The target is a bacterial DUF1905 domain-containing protein.

Target sequence: MKNEGMKFEFSAKPYHYSATEGMVGWVFVSLPKEISIDIRNIFKCLEEGWGRLKVTAIIGNTQWQTAIWFDTKQDTYLLPLKAAVRKKECIELNKPLQVIVCV

Starting nanobody, numbered sequentially along the chain: EVKLVESGGGLVQPGGSLRLSCAASGFNFLTLHSGWYRQTPGKQRDLVADISLYGNLNYGDSVKGRFTISRDNTKNTVYLQMNSLKPEDTAVYYCARLFLTDDSYPDYWGQGTQVTVSS

Predicted starting complex, target first:
Amino acid sequence: MKNEGMKFEFSAKPYHYSATEGMVGWVFVSLPKEISIDIRNIFKCLEEGWGRLKVTAIIGNTQWQTAIWFDTKQDTYLLPLKAAVRKKECIELNKPLQVIVCV
Amino acid sequence: EVKLVESGGGLVQPGGSLRLSCAASGFNFLTLHSGWYRQTPGKQRDLVADISLYGNLNYGDSVKGRFTISRDNTKNTVYLQMNSLKPEDTAVYYCARLFLTDDSYPDYWGQGTQVTVSS
């Protein structure tokens, strides 16, 4: 069944981010630079404030509505991996993860 | 729930300085972006400065070199240091912050603080 958007498939390693030592951290993947630039060139008109672009993310058997954010310093989109998805799919930090983003 | 507290506005003479603060409080959130916008009556809000998760800085052309955005993540506070103020900097300044929670990506705007630059 065709999704209502372009699909971008990639492998990325989830990483932990914490704004300060000792605070609760967050888990992200960065979309590859080439894919990030392609998405932005095609969909920049749909970006909301601060480089936010609504997407459907798919990892394993889990699909959810979320967003990606373009970071102009790195020229990549960031995808947050919420705790429920990480638990359901047994996502591990620093190990390759196959991800699909539908825009 | 996230709450914002803005402070630091007021009346200042041309050439003067002010420092605005925008503190956030709440649980289980990460700040993806923080920024300052300003608005004069009858006009849209203009970007003054923002700072991203990884520290990417962006400034409006008219404030480059005079204004500095910074943050203190331990206090969940973002600052705008405004130097060499000019009458054209007179406006209401709004703190705007984008947060990530486990389930949502809420945007919050402060109530605004008046900055007046006049002799």
């Amino acid at each position: 069944m065709k999704n209502e958007g372009m699909k971008f498939e990639f492998s990325a390693k989830p990483y932990h981010y914490s704004a300060t030592e000792g605070m609760v951290g967050w888990v992200f993947v960065s979309l590859p630079k080439e894919i990030s630039i392609d998405i932005r060139n095609i969909f920049k008109c749909l970006e909301e404030g601060w480089g936010r672009l609504k997407v459907t993310a798919i990892i394993g058997n889990t699909q959810w509505q979320t967003a990606i954010w373009f970071d102009t310093k790195q020229d990549t989109y960031l995808l947050p991996l919420k705790a429920a998805v990480r638990k359901k799919e047994c996502i591990e930090l620093n190990k390759p993860l196959q991800v699909i983003v539908c825009v | 729930e996230v709450k914002l507290v803005e402070s630091g506005g007021g009346l200042v003479q041309p050439g003067g300085s002010l420092r605005l603060s925008c503190a956030a409080s709440g649980f289980n959130f990460l700040t993806l972006h923080s920024g300052w916008y300003r608005q004069t009556p009858g006009k849209q809000r203009d970007l003054v400065a923002d700072i991203s998760l990884y520290g990417n800085l962006n400034y409006g052309d008219s404030v480059k070199g005079r204004f500095t955005i910074s943050r203190d993540n331990t206090k969940n506070t973002v600052y705008l240091q405004m130097n060499s103020l000019k009458p054209e900097d007179t406006a209401v300044y709004y703190c705007a912050r984008l947060f990530l929670t486990d389930d949502s990506y809420p945007d919050y705007w402060g109530q605004g603080t008046q900055v007046t630059v006049s002799s």

All structures and binding effects here are computed predictions, not measurements.

## Round 1: Position 30

Leu30→Trp is predicted to reduce target engagement relative to the starting design, our first baseline. In CDR1, Leu30 rests against the target's aromatic Tyr17, Trp26 and Phe28. The variant cannot be placed reliably, so a poor fit for the bulky indole is only an inference.

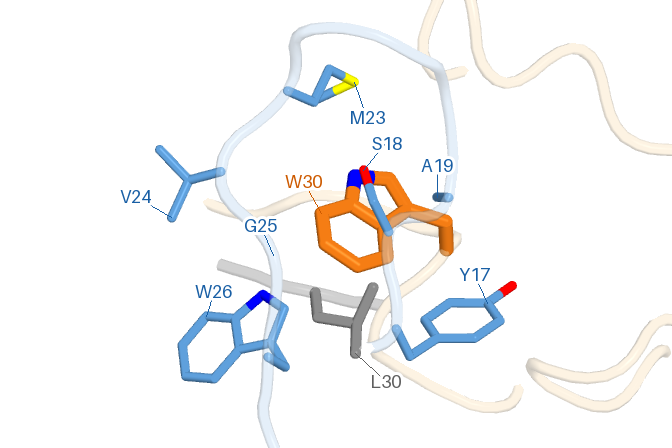
Leu30→Trp overlaid on the earlier pose, with the old side chain gray, the new one orange and target residues, including Tyr17 and Trp26, blue. Each close-up shows one of several predicted models, with close polar atoms joined by dashes; the text follows the consensus of the predictions, so the two can differ.

## Round 2: Position 56

In predicted binding, the Asn56→Ser variant is essentially unchanged, and the baseline stays. This CDR2 residue trades a hydrogen bond to target Thr72 for bonds to Asp71 and the Lys73 backbone, plausibly an even exchange. Binder His33 also gains a bond to the backbone of target Trp50.

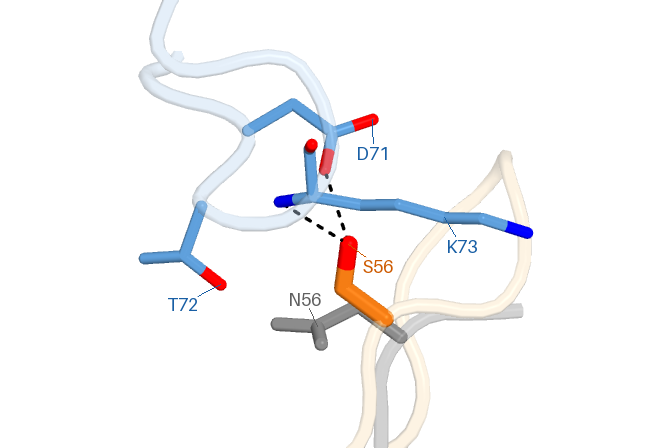
Asn56→Ser beside target Asp71, Thr72 and Lys73.

## Round 3: Positions 33, 54 and 100

With His33→Asp + Tyr54→Val + Leu100→Met, the modelled interaction loses strength against the baseline. The original residues, one per CDR, all meet target aromatics: His33 touches Trp50, Tyr54 touches Tyr17, and Leu100 touches Trp26 and Phe28. Removing two rings may cost packing, but no dependable pose emerges.

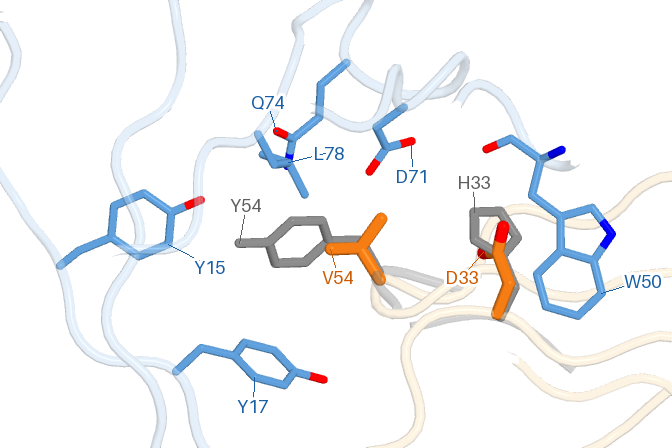
Tyr54→Val and His33→Asp overlaid on the earlier pose, near target Tyr15, Tyr17 and Trp50.

## Round 4: Positions 30, 34 and 98

Once Leu30→Trp + Ser34→Val + Leu98→Ile are made, the binder is expected to grip more loosely than the baseline. Ser34 has no steady target contact, while Leu98 in CDR3 lies against target Trp50 and Trp69. The new pose is uncertain, though Trp30, unfavorable alone, could account for the loss.

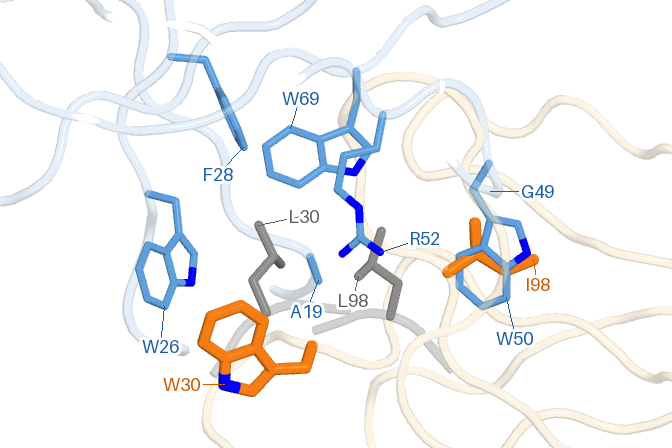
Leu30→Trp and Leu98→Ile overlaid on the earlier pose, near target Trp26, Trp50 and Trp69.

## Round 5: Positions 30, 32, 34 and 53

Leu30→Trp + Leu32→Ile + Ser34→Asn + Leu53→Val lowers predicted engagement. In the baseline, Leu32 touches target Trp69, and Leu53 sits against target Tyr17 and Phe28. Trp30 is again a suspect, but without a trustworthy pose the contacts cannot settle the cause.

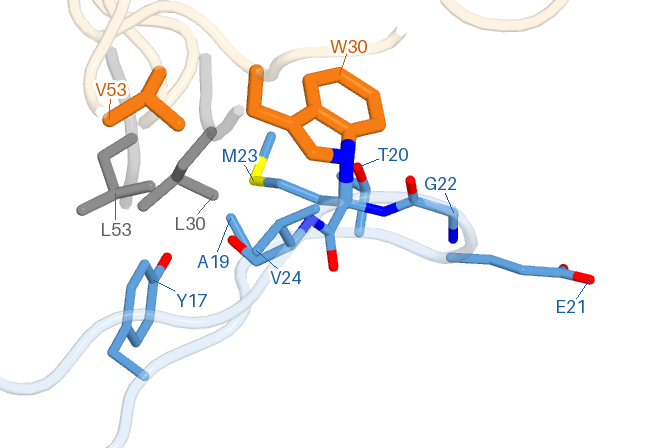
Leu30→Trp and Leu53→Val near target Tyr17, Ala19 and Val24.

## Round 6: Positions 33, 53, 54 and 56

The His33→Phe + Leu53→Met + Tyr54→Phe + Asn56→Ser variant has improved predicted binding and becomes the baseline. Phe33 reaches target Trp69 as well as Trp50, and Met53 keeps the leucine's contacts. Phe54 gives up the hydrogen bond to target Tyr15 but retains its packing and bonds through its backbone to Lys73. Ser56 bonds to target Asp71, Thr72 and the Lys73 backbone.

Elsewhere, binder Tyr37 and Asp50 settle against target Trp50, while binder Asp102 and Tyr105 lose hydrogen bonds to target Ala83 and Arg52, respectively. Better burial of the tryptophans may explain the gain, though no single mutation can take the credit.

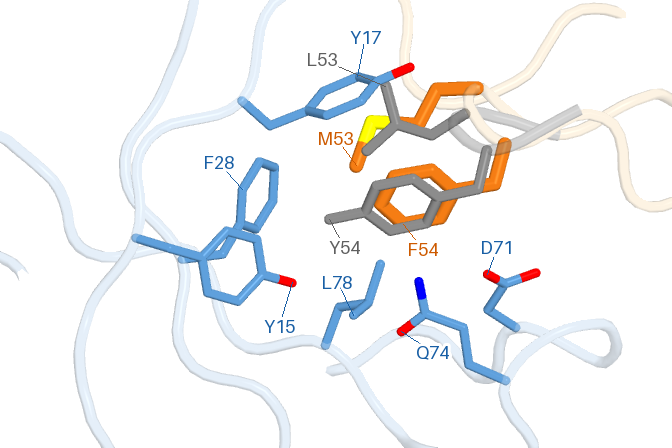
Tyr54→Phe and Leu53→Met near target Tyr15, Tyr17, Phe28 and Leu78.

## Round 7: Positions 30, 34 and 98

The computed interaction of the Leu30→Phe + Ser34→Met + Leu98→Asp variant is far weaker than the baseline's, with no convincing pose. Leu30 faces the target's Tyr17 cluster, and Ser34 only grazes target Trp50. Asp98 puts a charge where leucine meets target Trp50 and Trp69, a plausible penalty that this round does not isolate.

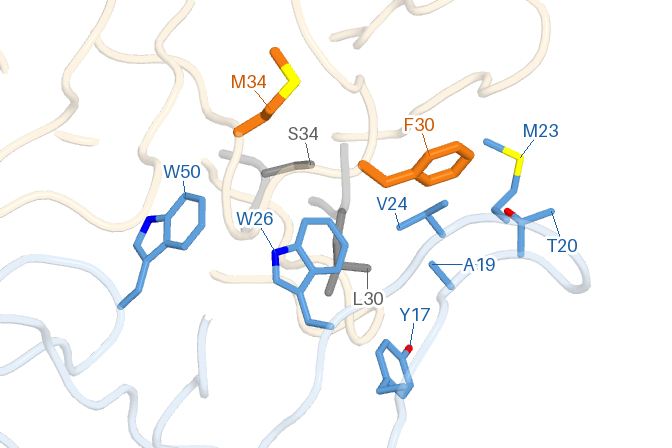
Leu30→Phe and Ser34→Met near target Tyr17, Trp26 and Trp50.

## Round 8: Positions 32, 54, 56 and 100

With Leu32→His + Phe54→Val + Ser56→Lys + Leu100→Tyr, the predicted grip is much looser than the baseline's. Both leucines lie on target aromatics, including Phe28, Phe54 covers Tyr17, and Ser56 bonds to the target's Asp71–Lys73 stretch. Altered size and polarity could disrupt any of these sites, but the new contacts are unresolved.

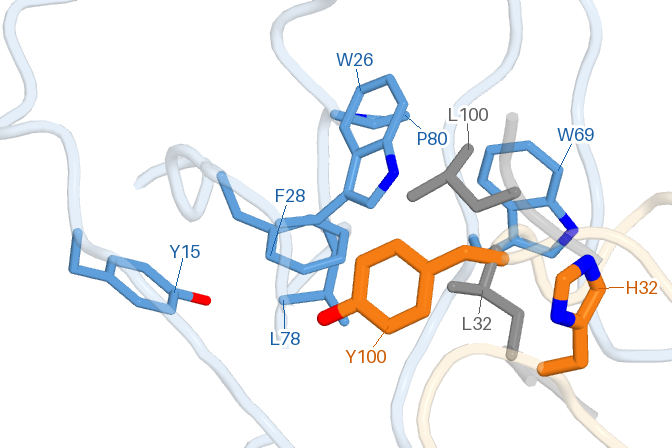
Leu100→Tyr and Leu32→His overlaid on the earlier pose, near target Trp26, Phe28 and Trp69.

## Round 9: Position 101

Thr101→Val leaves predicted engagement comparable to the baseline and is not kept. Either side chain at this CDR3 position only brushes target Trp26, which may be why exchanging a hydroxyl for a methyl matters little.

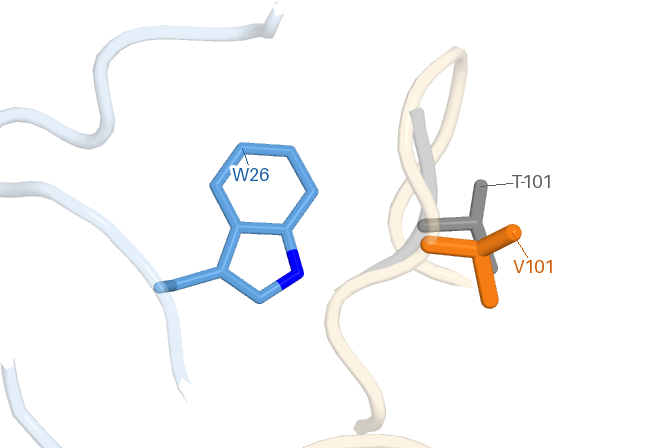
Thr101→Val beside target Trp26.

## Round 10: Position 105

In modelled binding, the Tyr105→Thr variant is severely impaired. In the baseline, this CDR3 tyrosine hydrogen-bonds to target Thr66 and leans on Trp69 and Pro80. Threonine keeps a hydroxyl but probably lacks the reach and flat surface to do both jobs, and the variant finds no reliable pose.

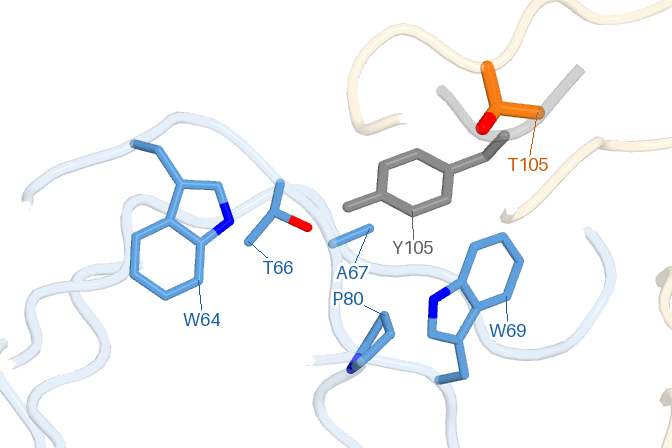
Tyr105→Thr near target Thr66, Trp69 and Pro80.

## Round 11: Position 28

With Asn28→Phe, the predicted interaction keeps about the same strength, so the baseline stands. Binder Asn28 rests on target Val24, which the phenylalanine only skims, while Ser56 gains contact with target Lys73. The added ring seems to find little surface to cover.

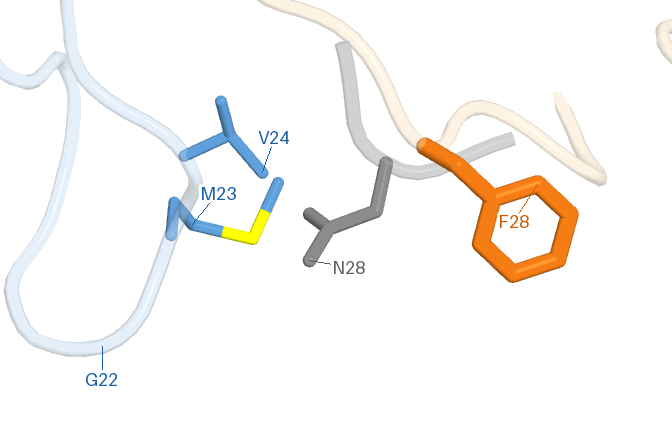
Asn28→Phe beside target Gly22, Met23 and Val24.

## Round 12: Positions 33, 50, 54 and 105

After Phe33→Val + Asp50→Tyr + Phe54→Leu + Tyr105→Val, the binder is expected to hold less tightly than the baseline. Val33 still touches target Trp50 and Trp69, and binder Tyr50 stays on target Trp50. Leu54 keeps most of its packing but loses target Gln74 and the bond to Lys73. Val105 makes no lasting contact, making it a likely contributor given round 10.

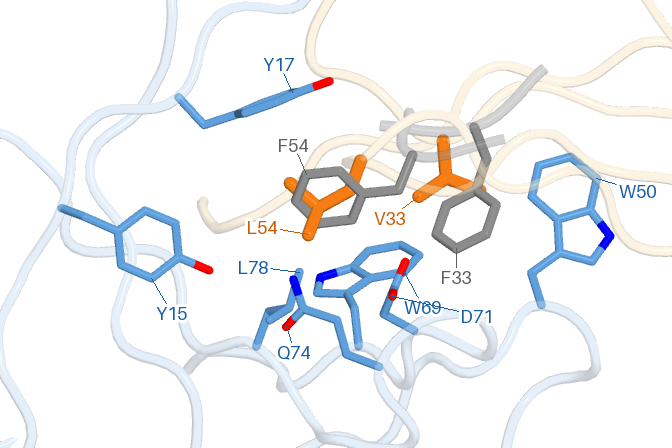
Phe54→Leu and Phe33→Val near target Tyr17, Trp50, Trp69 and Leu78.

## Round 13: Position 33

The predicted effect of Phe33→Ser is sharply reduced engagement relative to the baseline. Phe33 spans target Trp50 and Trp69. The variant's placement is uncertain, but a small polar serine would presumably leave those broad rings poorly covered.

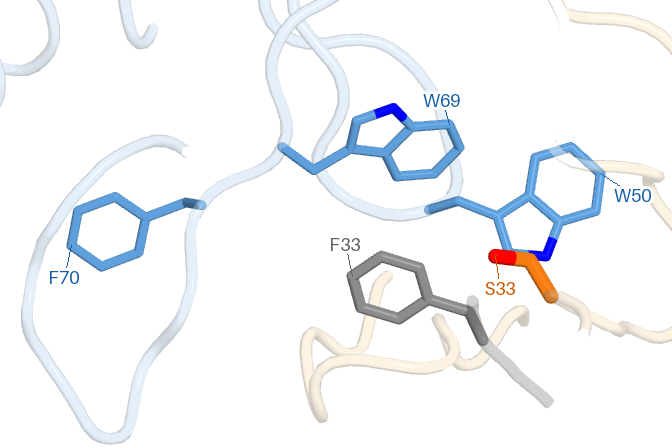
Phe33→Ser near target Trp50, Trp69 and Phe70.

## Round 14: Positions 33, 54 and 98

For Phe33→Tyr + Phe54→Tyr + Leu98→Asp, computed binding falls below the baseline, and no clear pose emerges. All three add polarity at packing sites, with positions 33 and 98 facing target Trp50 and Trp69 and position 54 facing Tyr17 and Leu78. Burying the aspartate may be costly, though the hydroxyls' effects cannot be separated from it.

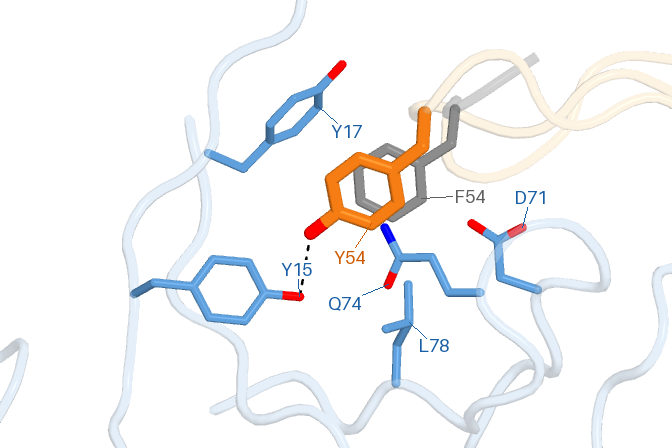
Phe54→Tyr near target Tyr15, Tyr17 and Asp71.

## Round 15: Positions 54, 55 and 56

The modelled interaction of Phe54→Leu + Gly55→Ser + Ser56→Ala roughly matches the baseline, which is retained. Leu54 preserves packing against target Tyr17, Asp71, Gln74 and Leu78, and position 55 still hardly reaches Lys73. Ala56 swaps the serine's hydrogen bonds for contact with target Lys73, and framework Asn73 picks up target Ala19. Those bonds therefore appear replaceable.

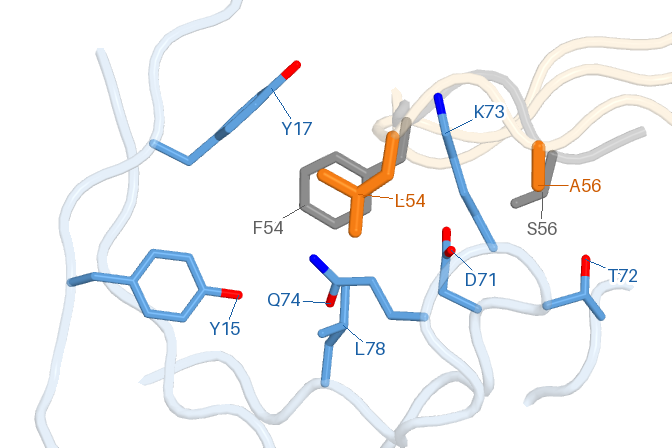
Phe54→Leu and Ser56→Ala near target Tyr17, Asp71 and Lys73.

## Round 16: Positions 55, 56 and 105

Once Gly55→Phe + Ser56→Tyr + Tyr105→Gly are made, the predicted hold is far looser than the baseline's, with no settled pose. The new rings might crowd the target loop around Lys73, but removing Tyr105 from target Thr66, Trp69 and Pro80 could be enough by itself.

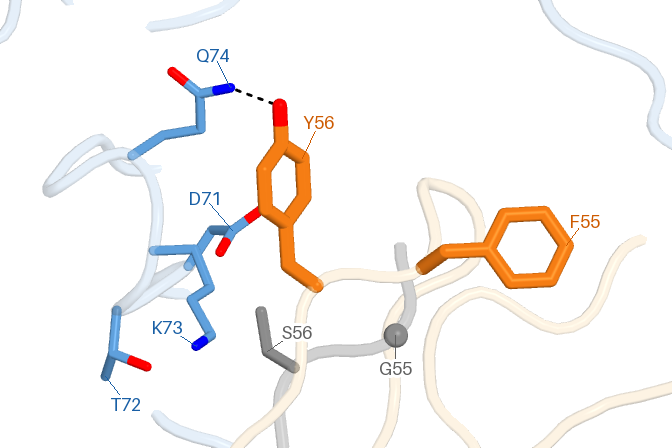
Ser56→Tyr and Gly55→Phe beside target Asp71, Thr72, Lys73 and Gln74.

## Round 17: Position 30

Leu30→Phe greatly improves predicted engagement and joins the baseline. Phe30 keeps the contacts with target Tyr17, Trp26 and Phe28 and extends to Val24 and Gly25, while Ser56 gains contact with target Lys73. A phenyl ring apparently fills this site better than leucine without the bulk of tryptophan. This suggests that the loss in round 7 involves the accompanying mutations.

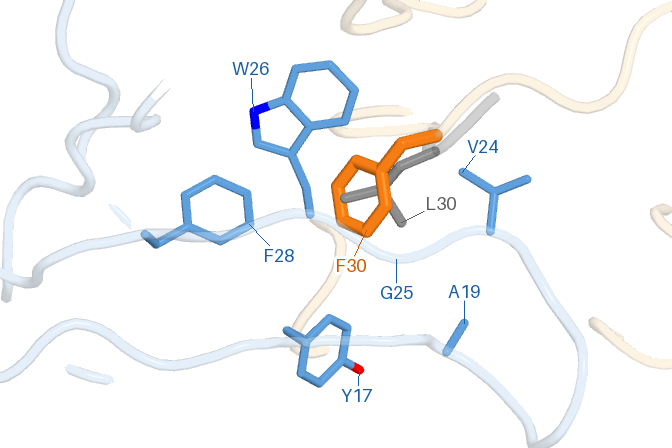
Leu30→Phe among target Tyr17, Val24, Gly25, Trp26 and Phe28.

## Round 18: Positions 32, 57 and 98

In predicted binding, Leu32→Met + Leu57→Glu + Leu98→Ala improves on the baseline and is kept. Met32 still meets target Phe28 and Trp69, Ala98 still meets Trp50 and Trp69, and position 57 remains at the fringe of target Thr72. Binder Ser52 gains a hydrogen bond to target Asp71 and Asn58 gains contact with Thr72, while binder Asp107 loses a bond to Trp50. The binder may seat differently, but the mutated residues' own contacts do not explain the gain.

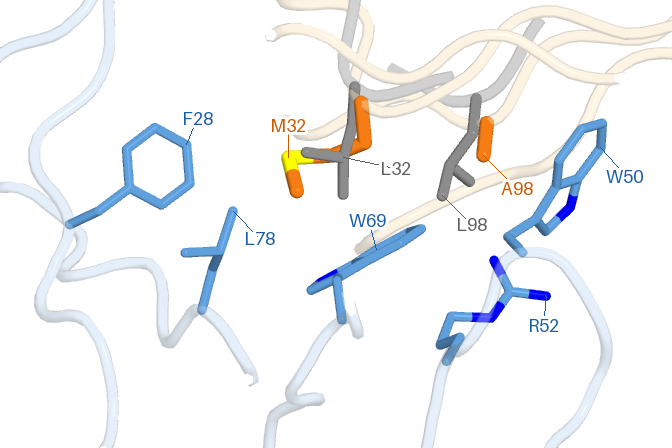
Leu32→Met and Leu98→Ala near target Phe28, Trp50 and Trp69.

## What the predictions favor

The best design is that of round 18, predicted to bind far better than the start. It carries Leu30→Phe + Leu32→Met + His33→Phe + Leu53→Met + Tyr54→Phe + Asn56→Ser + Leu57→Glu + Leu98→Ala.

Final sequence: EVKLVESGGGLVQPGGSLRLSCAASGFNFFTMFSGWYRQTPGKQRDLVADISMFGSENYGDSVKGRFTISRDNTKNTVYLQMNSLKPEDTAVYYCARAFLTDDSYPDYWGQGTQVTVSS

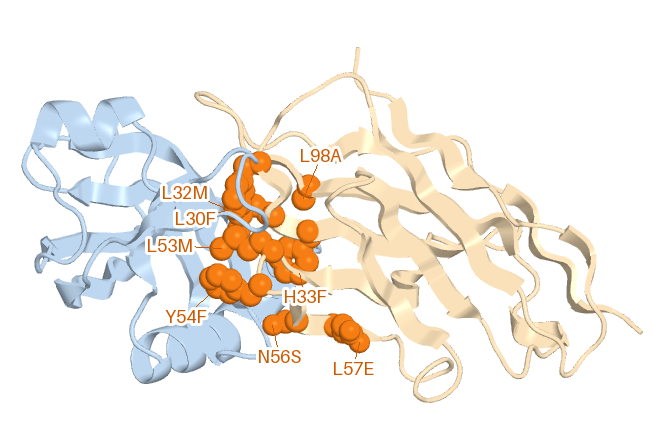
The final complex, with the target pale blue, the binder pale orange and side chains that differ from the start as orange spheres.

The predictions favor hydrophobic cover for two aromatic patches on the target. On Tyr17, Trp26 and Phe28, binder Phe30 is the best-supported choice, with Met53 and Leu100 alongside. On Trp50 and Trp69, binder Phe33 spans both rings and Tyr105 flanks Trp69, and a small polar replacement at either position is very costly. Leucine or methionine at binder position 32 links the patches, and leucine or alanine suits position 98.

At the edges, phenylalanine or leucine can serve at binder position 54, small side chains fit at 56, and binder Asp107 forms a salt bridge with target Arg52. The hydrophobic replacements tried at binder positions 28 and 101 bring no clear gain. The predictions argue against tryptophan at 30, serine at 33 and shrinking Tyr105, and, less certainly because it appears only in combinations, against aspartate at 98.